Researcher: The target is the SecDF P1 head subdomain domain-containing protein from Bacteroidales, possibly just one domain of it: MKLRPVIISILTIPLCGCSSHHKVAGWYPIASDTENTIIGESLVTIKDFEKVVLTTDTFTIDGKTVCQTLIQGKIKADRINDFADATEMMIGQRLGFVFNDSVIMAPQVNARIESGSFQIISPDTTLLRNIYNSINQEIKNN

The starting design is an 81-residue minibinder: ETIDFDNSDDDAIKAYLIERLERLFIFDEEDEEEIKKIVESFFELFREKNKKLNLKSLLMEMAYGSLYPYDILKKVIEELQ

The predicted pose of the binder on its target:
Amino acid sequence: MKLRPVIISILTIPLCGCSSHHKVAGWYPIASDTENTIIGESLVTIKDFEKVVLTTDTFTIDGKTVCQTLIQGKIKADRINDFADATEMMIGQRLGFVFNDSVIMAPQVNARIESGSFQIISPDTTLLRNIYNSINQEIKNN
Amino acid sequence: ETIDFDNSDDDAIKAYLIERLERLFIFDEEDEEEIKKIVESFFELFREKNKKLNLKSLLMEMAYGSLYPYDILKKVIEELQ
């Protein structure tokens, strides 16, 4: 059947290269007033992390117990001022922690962060453990 | 550590915040004293402005919505002054 157009098959070839665009895990600017759209280059990535600790915080409010697992992290000394300057410029805007191309959290920046300290929070403890392990593997490789 | 925000007085909540923020500074000893000062300044201003009931909303924002709880405390101190 020569009447079936070969051109249609060529035009339906999937675009390759989606995997070549994976972002390094880190803190990225997130769009205001929209979904969690990543709108720029990272401020810092896991390559800039000095240490991380995985911990759990438990408290009671409104008669309910909340258990919060979080990663507490610290930026390398030589990047702390870069992170401080970037957070100062981003006051009132959102930073998102990106892992495997997903935005894990996207809090508003409320002040200049001079200490180089941050937290990553999620109700998904398995996800946080995977992030923690990935960061520690990166730290050990440097 | 567990804290009951509904039934704790300001001193208990203050101690909890200091302890939680100090865990974030396990990397750097000099930040511990600054955190104590910031938390103490917050409670002095909060008491002066008589805003007891707003404390729960702040604590929830620090727990779930902040990049770093310390920057929320600094913002609130500036707003209360």

How does it sit on the target?

Modeller: It has no reliable placement. All structures and outcomes here are computed, and none is supported by experiment. Each trial mutates the incumbent, the best binder so far.

Researcher: What do Asp6Met and Tyr68Trp do, at two loop positions with no established contacts?

Modeller: The pair scores below the starting design. The binder remains unplaced, so contacts cannot say why.

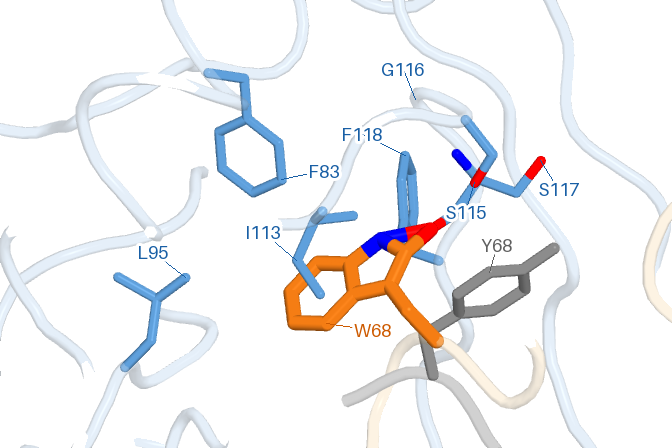
Tyr68Trp near target Leu95, Ile113 and Phe118, with the old side chain gray, the new one orange and target residues blue. Here and below, any dashes link polar atoms that lie close in one sampled model; only those that persist from model to model count as bonds in the text.

Researcher: And Ser66Val in a loop, with Asp71Met in helix 4? Neither has a known partner.

Modeller: Computed binding goes down, and the added hydrophobic surface brings no settled pose.

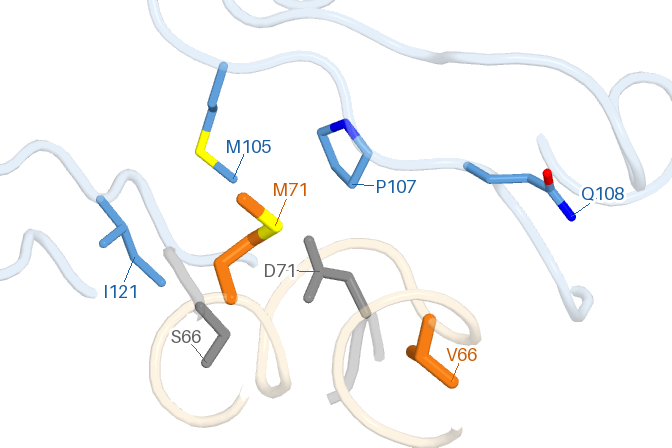
Ser66Val and Asp71Met near target Met105, Pro107 and Ile121, with the old binder overlaid on the new pose.

Researcher: Suppose the unplaced binder takes Asp6Lys, Leu67Ile and Asp71Arg, reversing two charges.

Modeller: It is predicted to bind worse, and its position stays uncertain.

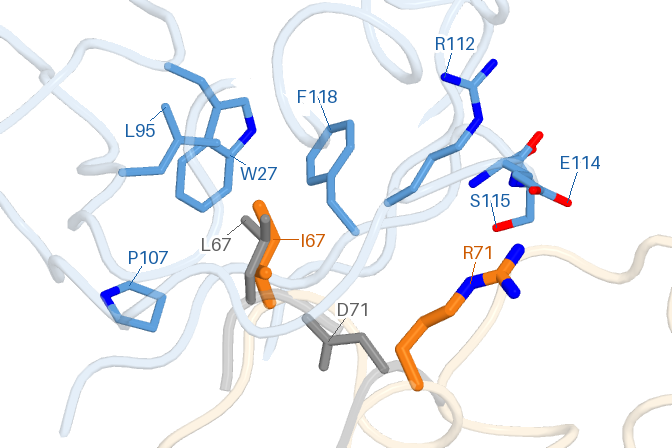
Leu67Ile and Asp71Arg with target Trp27, Pro107, Arg112 and Glu114.

Researcher: What about the loop mutations Ile3Val and Leu67Lys, again without contacts to go on?

Modeller: Together they are predicted to diminish binding. No dependable interface emerges to explain it.

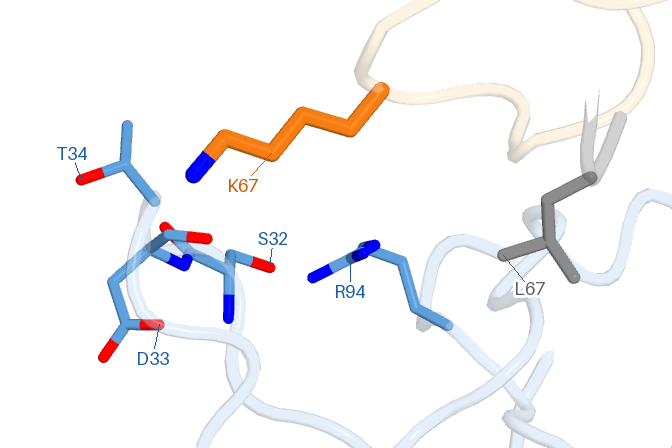
Leu67Lys near target Asp33 and Arg94, with the old binder overlaid on the new pose.

Researcher: How do Asp6Arg and Ser66Phe fare with Ala63His in helix 3?

Modeller: That variant scores below the incumbent and also lacks a clear docking position.

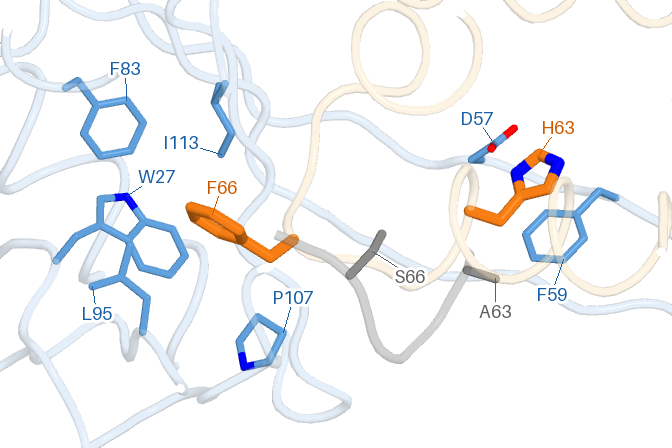
Ser66Phe and Ala63His with target Trp27, Phe59 and Pro107.

Researcher: And Asp6Glu with two tyrosine replacements, Tyr64Phe in helix 3 and Tyr68His?

Modeller: Computed binding goes down, with no trustworthy pose to interpret. The starting design remains the incumbent.

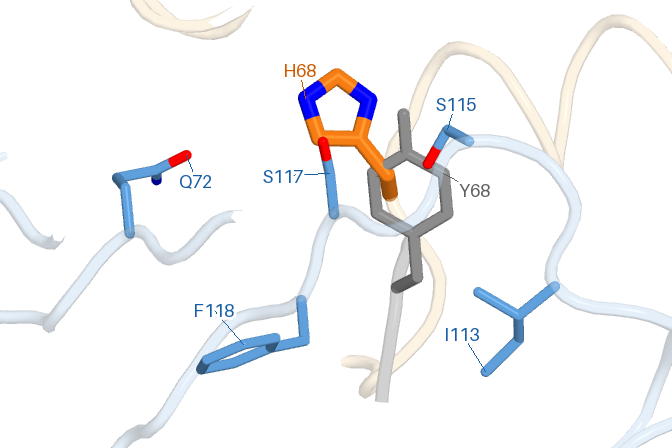
Tyr68His with target Gln72, Ile113 and Ser117.

Researcher: Glu78Lys reverses a charge in helix 4, where the glutamate has no established partner. What follows?

Modeller: It is predicted to boost binding and is carried forward. The binder now has a defined pose, although Lys78 makes no lasting contact with the target. An indirect electrostatic effect is possible, but the contacts do not explain the gain.

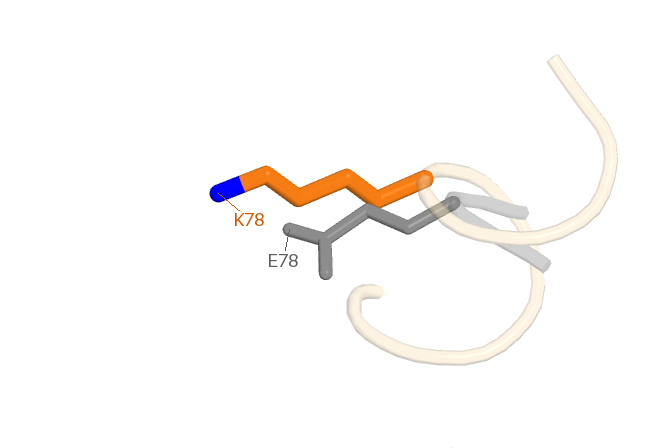
Glu78Lys, with the old binder overlaid on the new pose and no target residue near enough to draw.

Researcher: In that pose, Ile72 of helix 4 only grazes target Asn110. What does Ile72Asp do?

Modeller: It scores below the incumbent, and the pose becomes uncertain. With so little target contact to lose, the charge may instead be disturbing the binder's own packing.

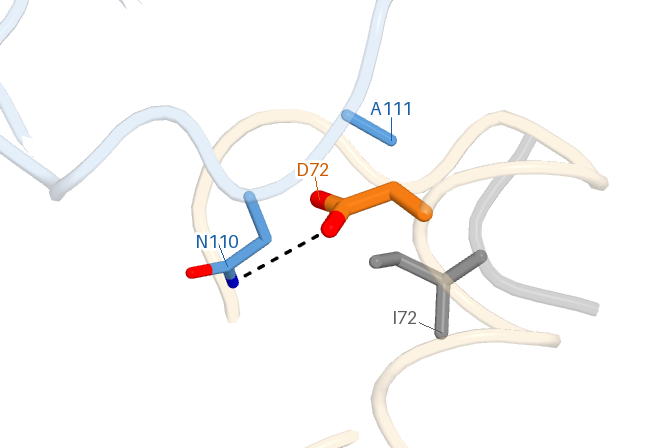
Ile72Asp beside target Asn110 and Ala111.

Researcher: Consider Asp6Gln, Tyr16Ser and Phe25Ile. Asp6 rests on target Ile61 and hydrogen-bonds to the backbone of target Asp62, close to its like charge. In helix 1, Tyr16 hydrogen-bonds to target Asp57, and Phe25 lies against target Ser115 and Ser117.

Modeller: Computed binding goes down sharply, and the defined pose is lost. Removing two aromatic side chains plausibly costs more than easing the repulsion returns, though the effects cannot be separated.

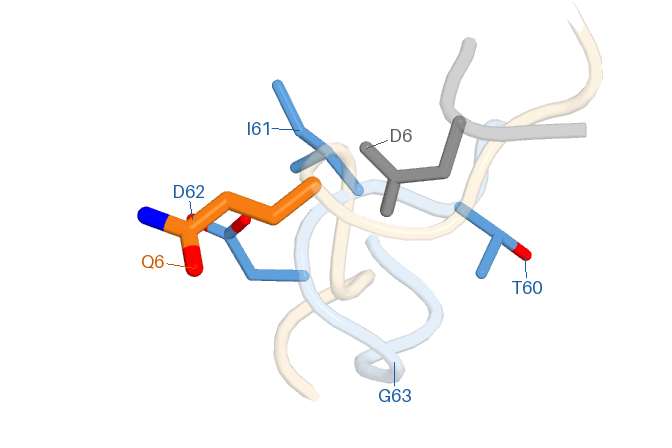
Asp6Gln near target Ile61 and Asp62, with the variant overlaid on the earlier pose.

Researcher: What of Tyr64Ala with Tyr68Phe? Tyr64 contacts target Phe59 and Gln68. Tyr68 lies along target Val109, Asn110, Ala111 and Ile113, hydrogen-bonding to the backbone of the middle two.

Modeller: The variant is predicted to bind far worse and has no reliable placement. Alanine offers little to cover target Phe59, and phenylalanine lacks tyrosine's hydrogen-bonding hydroxyl. Either could matter.

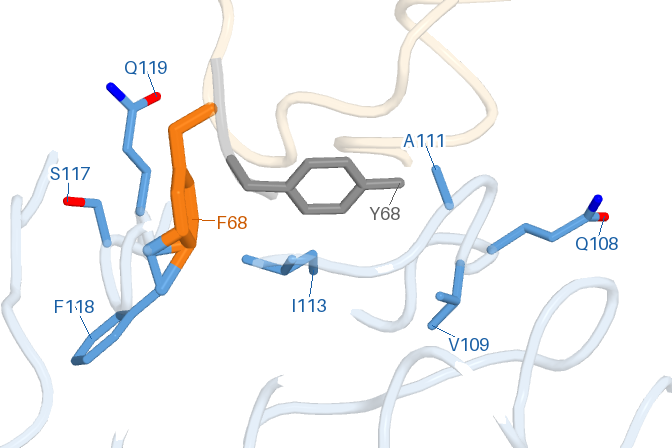
Tyr68Phe with target Val109, Ala111 and Ile113.

Researcher: And Asp4Ser with Arg23Gln? Loop residue Asp4 touches target Thr60, while Arg23 in helix 1 forms a salt bridge with target Asp57.

Modeller: They score far below the incumbent, leaving the pose unresolved. Neutral glutamine cannot keep the salt bridge, a likely cost, but Asp4Ser may contribute.

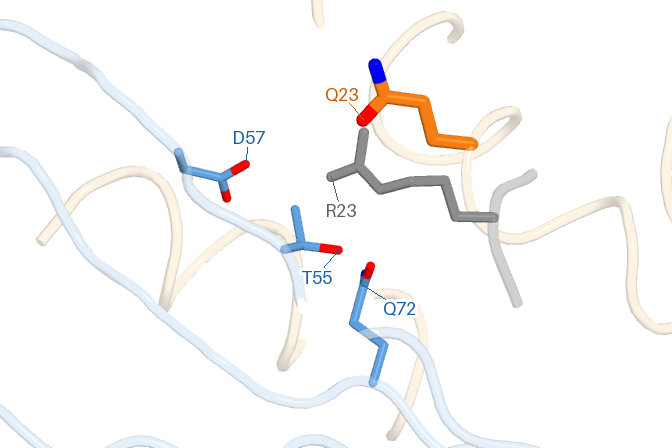
Arg23Gln near target Thr55, Asp57 and Gln72, with the variant overlaid on the earlier pose.

Researcher: Take Ile3Val, Leu24Phe and Tyr68Ser. Ile3 touches target Phe59 and pairs its backbone with target Thr58 and Thr60. Leu24 in helix 1 meets target Gln72, and Tyr68 still lies along the target loop around Ala111.

Modeller: Computed binding goes up, and all three join the incumbent. Val3 keeps target Phe59 and Thr60, Phe24 reaches target Ser117 as well as Gln72, and Ser68 also sits against that serine. Binder Gly65 and Ser66 gain backbone hydrogen bonds to target Gln119, and Ser66 meets target Trp27. The binder gives up Arg23's salt bridge and some packing by Asp6 and Phe25. Perhaps the smaller residue at 68 lets its loop settle against the target strand.

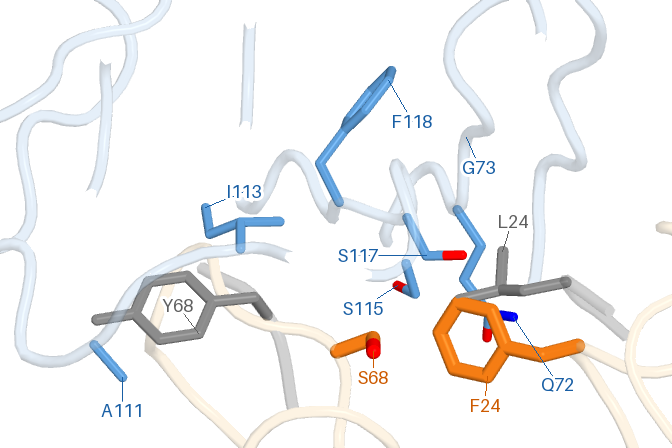
Tyr68Ser and Leu24Phe with target Gln72, Ile113 and Ser117.

Researcher: How about Glu61Leu and Ser68Leu? Glu61 in helix 3 hydrogen-bonds to target Asn110, and Ser68 touches target Ser117.

Modeller: They are predicted to diminish binding greatly, and no clear pose survives. Leucine side chains cannot hydrogen-bond, so one or both may suit these polar partners poorly.

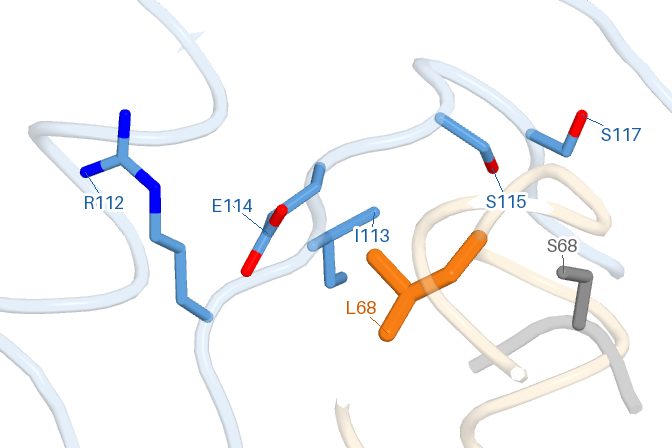
Ser68Leu near target Ile113, Ser115 and Ser117, with the variant overlaid on the earlier pose.

Researcher: What happens with Tyr64Met and Leu67Ile? Tyr64 leans on target Phe59 and Gln68, and Leu67 on target Ile113.

Modeller: This design scores far above the incumbent and replaces it. Met64 keeps target Phe59. Ile67 nestles among target Trp27, Leu95, Pro107, Ile113 and Phe118, and pairs its backbone with target Gln119, while binder Gly65 and Ser66 lose their recent contacts. Arg23 regains its salt bridge, Phe24 reaches target Phe118, and Phe25 returns to target Ser115.

Filling that hydrophobic pocket probably helps. Still, neither mutation is isolated, and Leu67Ile also appeared in an earlier losing combination.

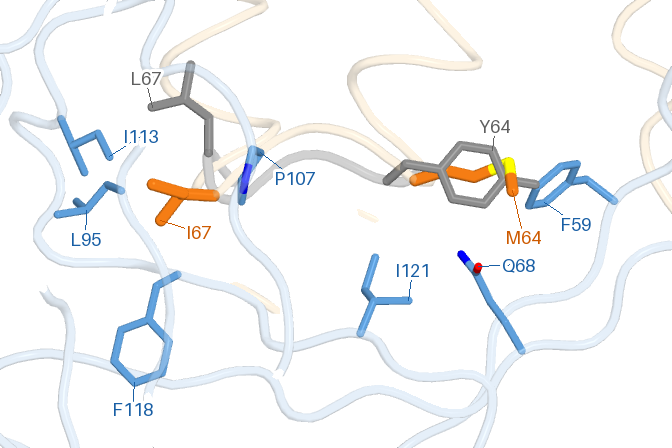
Leu67Ile and Tyr64Met with target Phe59, Leu95, Pro107, Ile113 and Phe118.

Researcher: Met62 in helix 3 hydrogen-bonds through its backbone to target Gln119. What does Met62Leu change?

Modeller: Computed binding is about level, so the incumbent stays. The bond persists, as expected for one that needs no particular side chain. Binder Ser66 gains a hydrogen bond to target Gln119 while binder Phe27 leaves target Val52, changes that may offset each other.

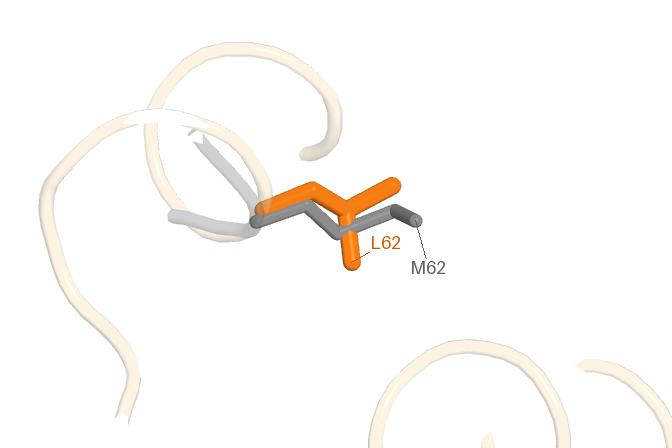
Met62Leu, with no target residue near enough to draw.

Researcher: And Ile67Leu with Asp71Ser? Ile67 occupies the pocket, while Asp71 touches target Ile113 and hydrogen-bonds to target Ser115 and the backbone of Glu114 and Ser115.

Modeller: The variant is predicted to bind better, and both mutations are kept. Leu67 retains target Trp27, Pro107, Ile113 and the Gln119 pairing, but not Leu95 or Phe118. Ser71 merely brushes target Asn110 and Ala111. Binder Phe25 now contacts target Ser117, binder Asp28 hydrogen-bonds to it, and binder Lys74 bonds to the backbone of target Arg112. Binder Arg23, Ser68 and Tyr70 lose contacts with target Thr55, Ser117 and Ser115, respectively.

Removing a negative charge near target Glu114 might help, but these trades give no clear explanation.

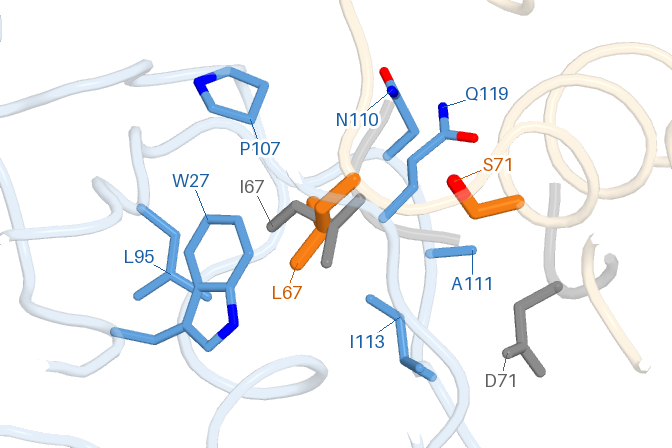
Ile67Leu and Asp71Ser with target Trp27, Pro107, Asn110, Ile113 and Gln119.

Researcher: Which design comes out best overall?

Modeller: That one, which is predicted to bind far better than the start, with a confidently modelled interface. It carries Ile3Val, Leu24Phe, Tyr64Met, Tyr68Ser, Asp71Ser and Glu78Lys, with position 67 back to leucine: ETVDFDNSDDDAIKAYLIERLERFFIFDEEDEEEIKKIVESFFELFREKNKKLNLKSLLMEMAMGSLSPYSILKKVIKELQ

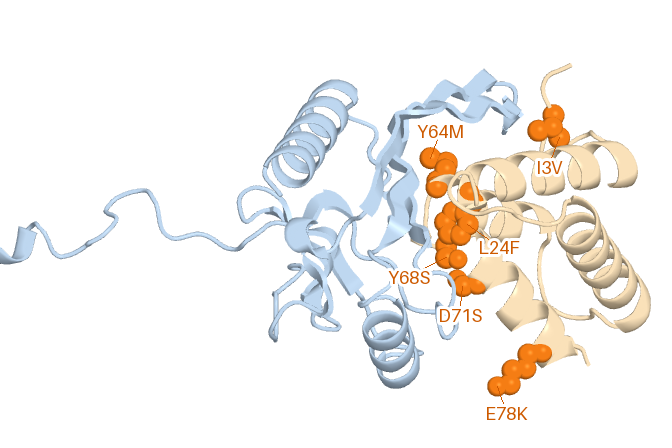
The final complex, with the target pale blue, the binder pale orange and side chains that differ from the start as orange spheres.

Researcher: So what does this target want from a binder?

Modeller: The predictions favor hydrophobic cover in two places. Binder Val3, Phe5, Met60, Ala63 and Met64 cover target Phe59 and Ile61, while leucine or isoleucine at 67 sits among target Trp27, Pro107 and Ile113. Backbone pairing with target Thr60 and Gln119 secures these patches.

They also favor aromatic residues at binder 24 and 25 against target Ser117, and Phe27 by target Val52. Around these, binder Tyr16, Arg20 and Arg23 engage target Asp57, binder Asp28 pairs with target Lys74, and binder Lys56 with target Asp62. Small polar serines at 68 and 71 accompany gains, though only lysine at 78 is shown to help on its own.

The predictions argue against aspartate at 72. From combined mutations, and so less certainly, they also discourage removing the rings at 16 and 25, neutralizing Arg23, shrinking 64 to alanine, or placing leucines at 61 and 68.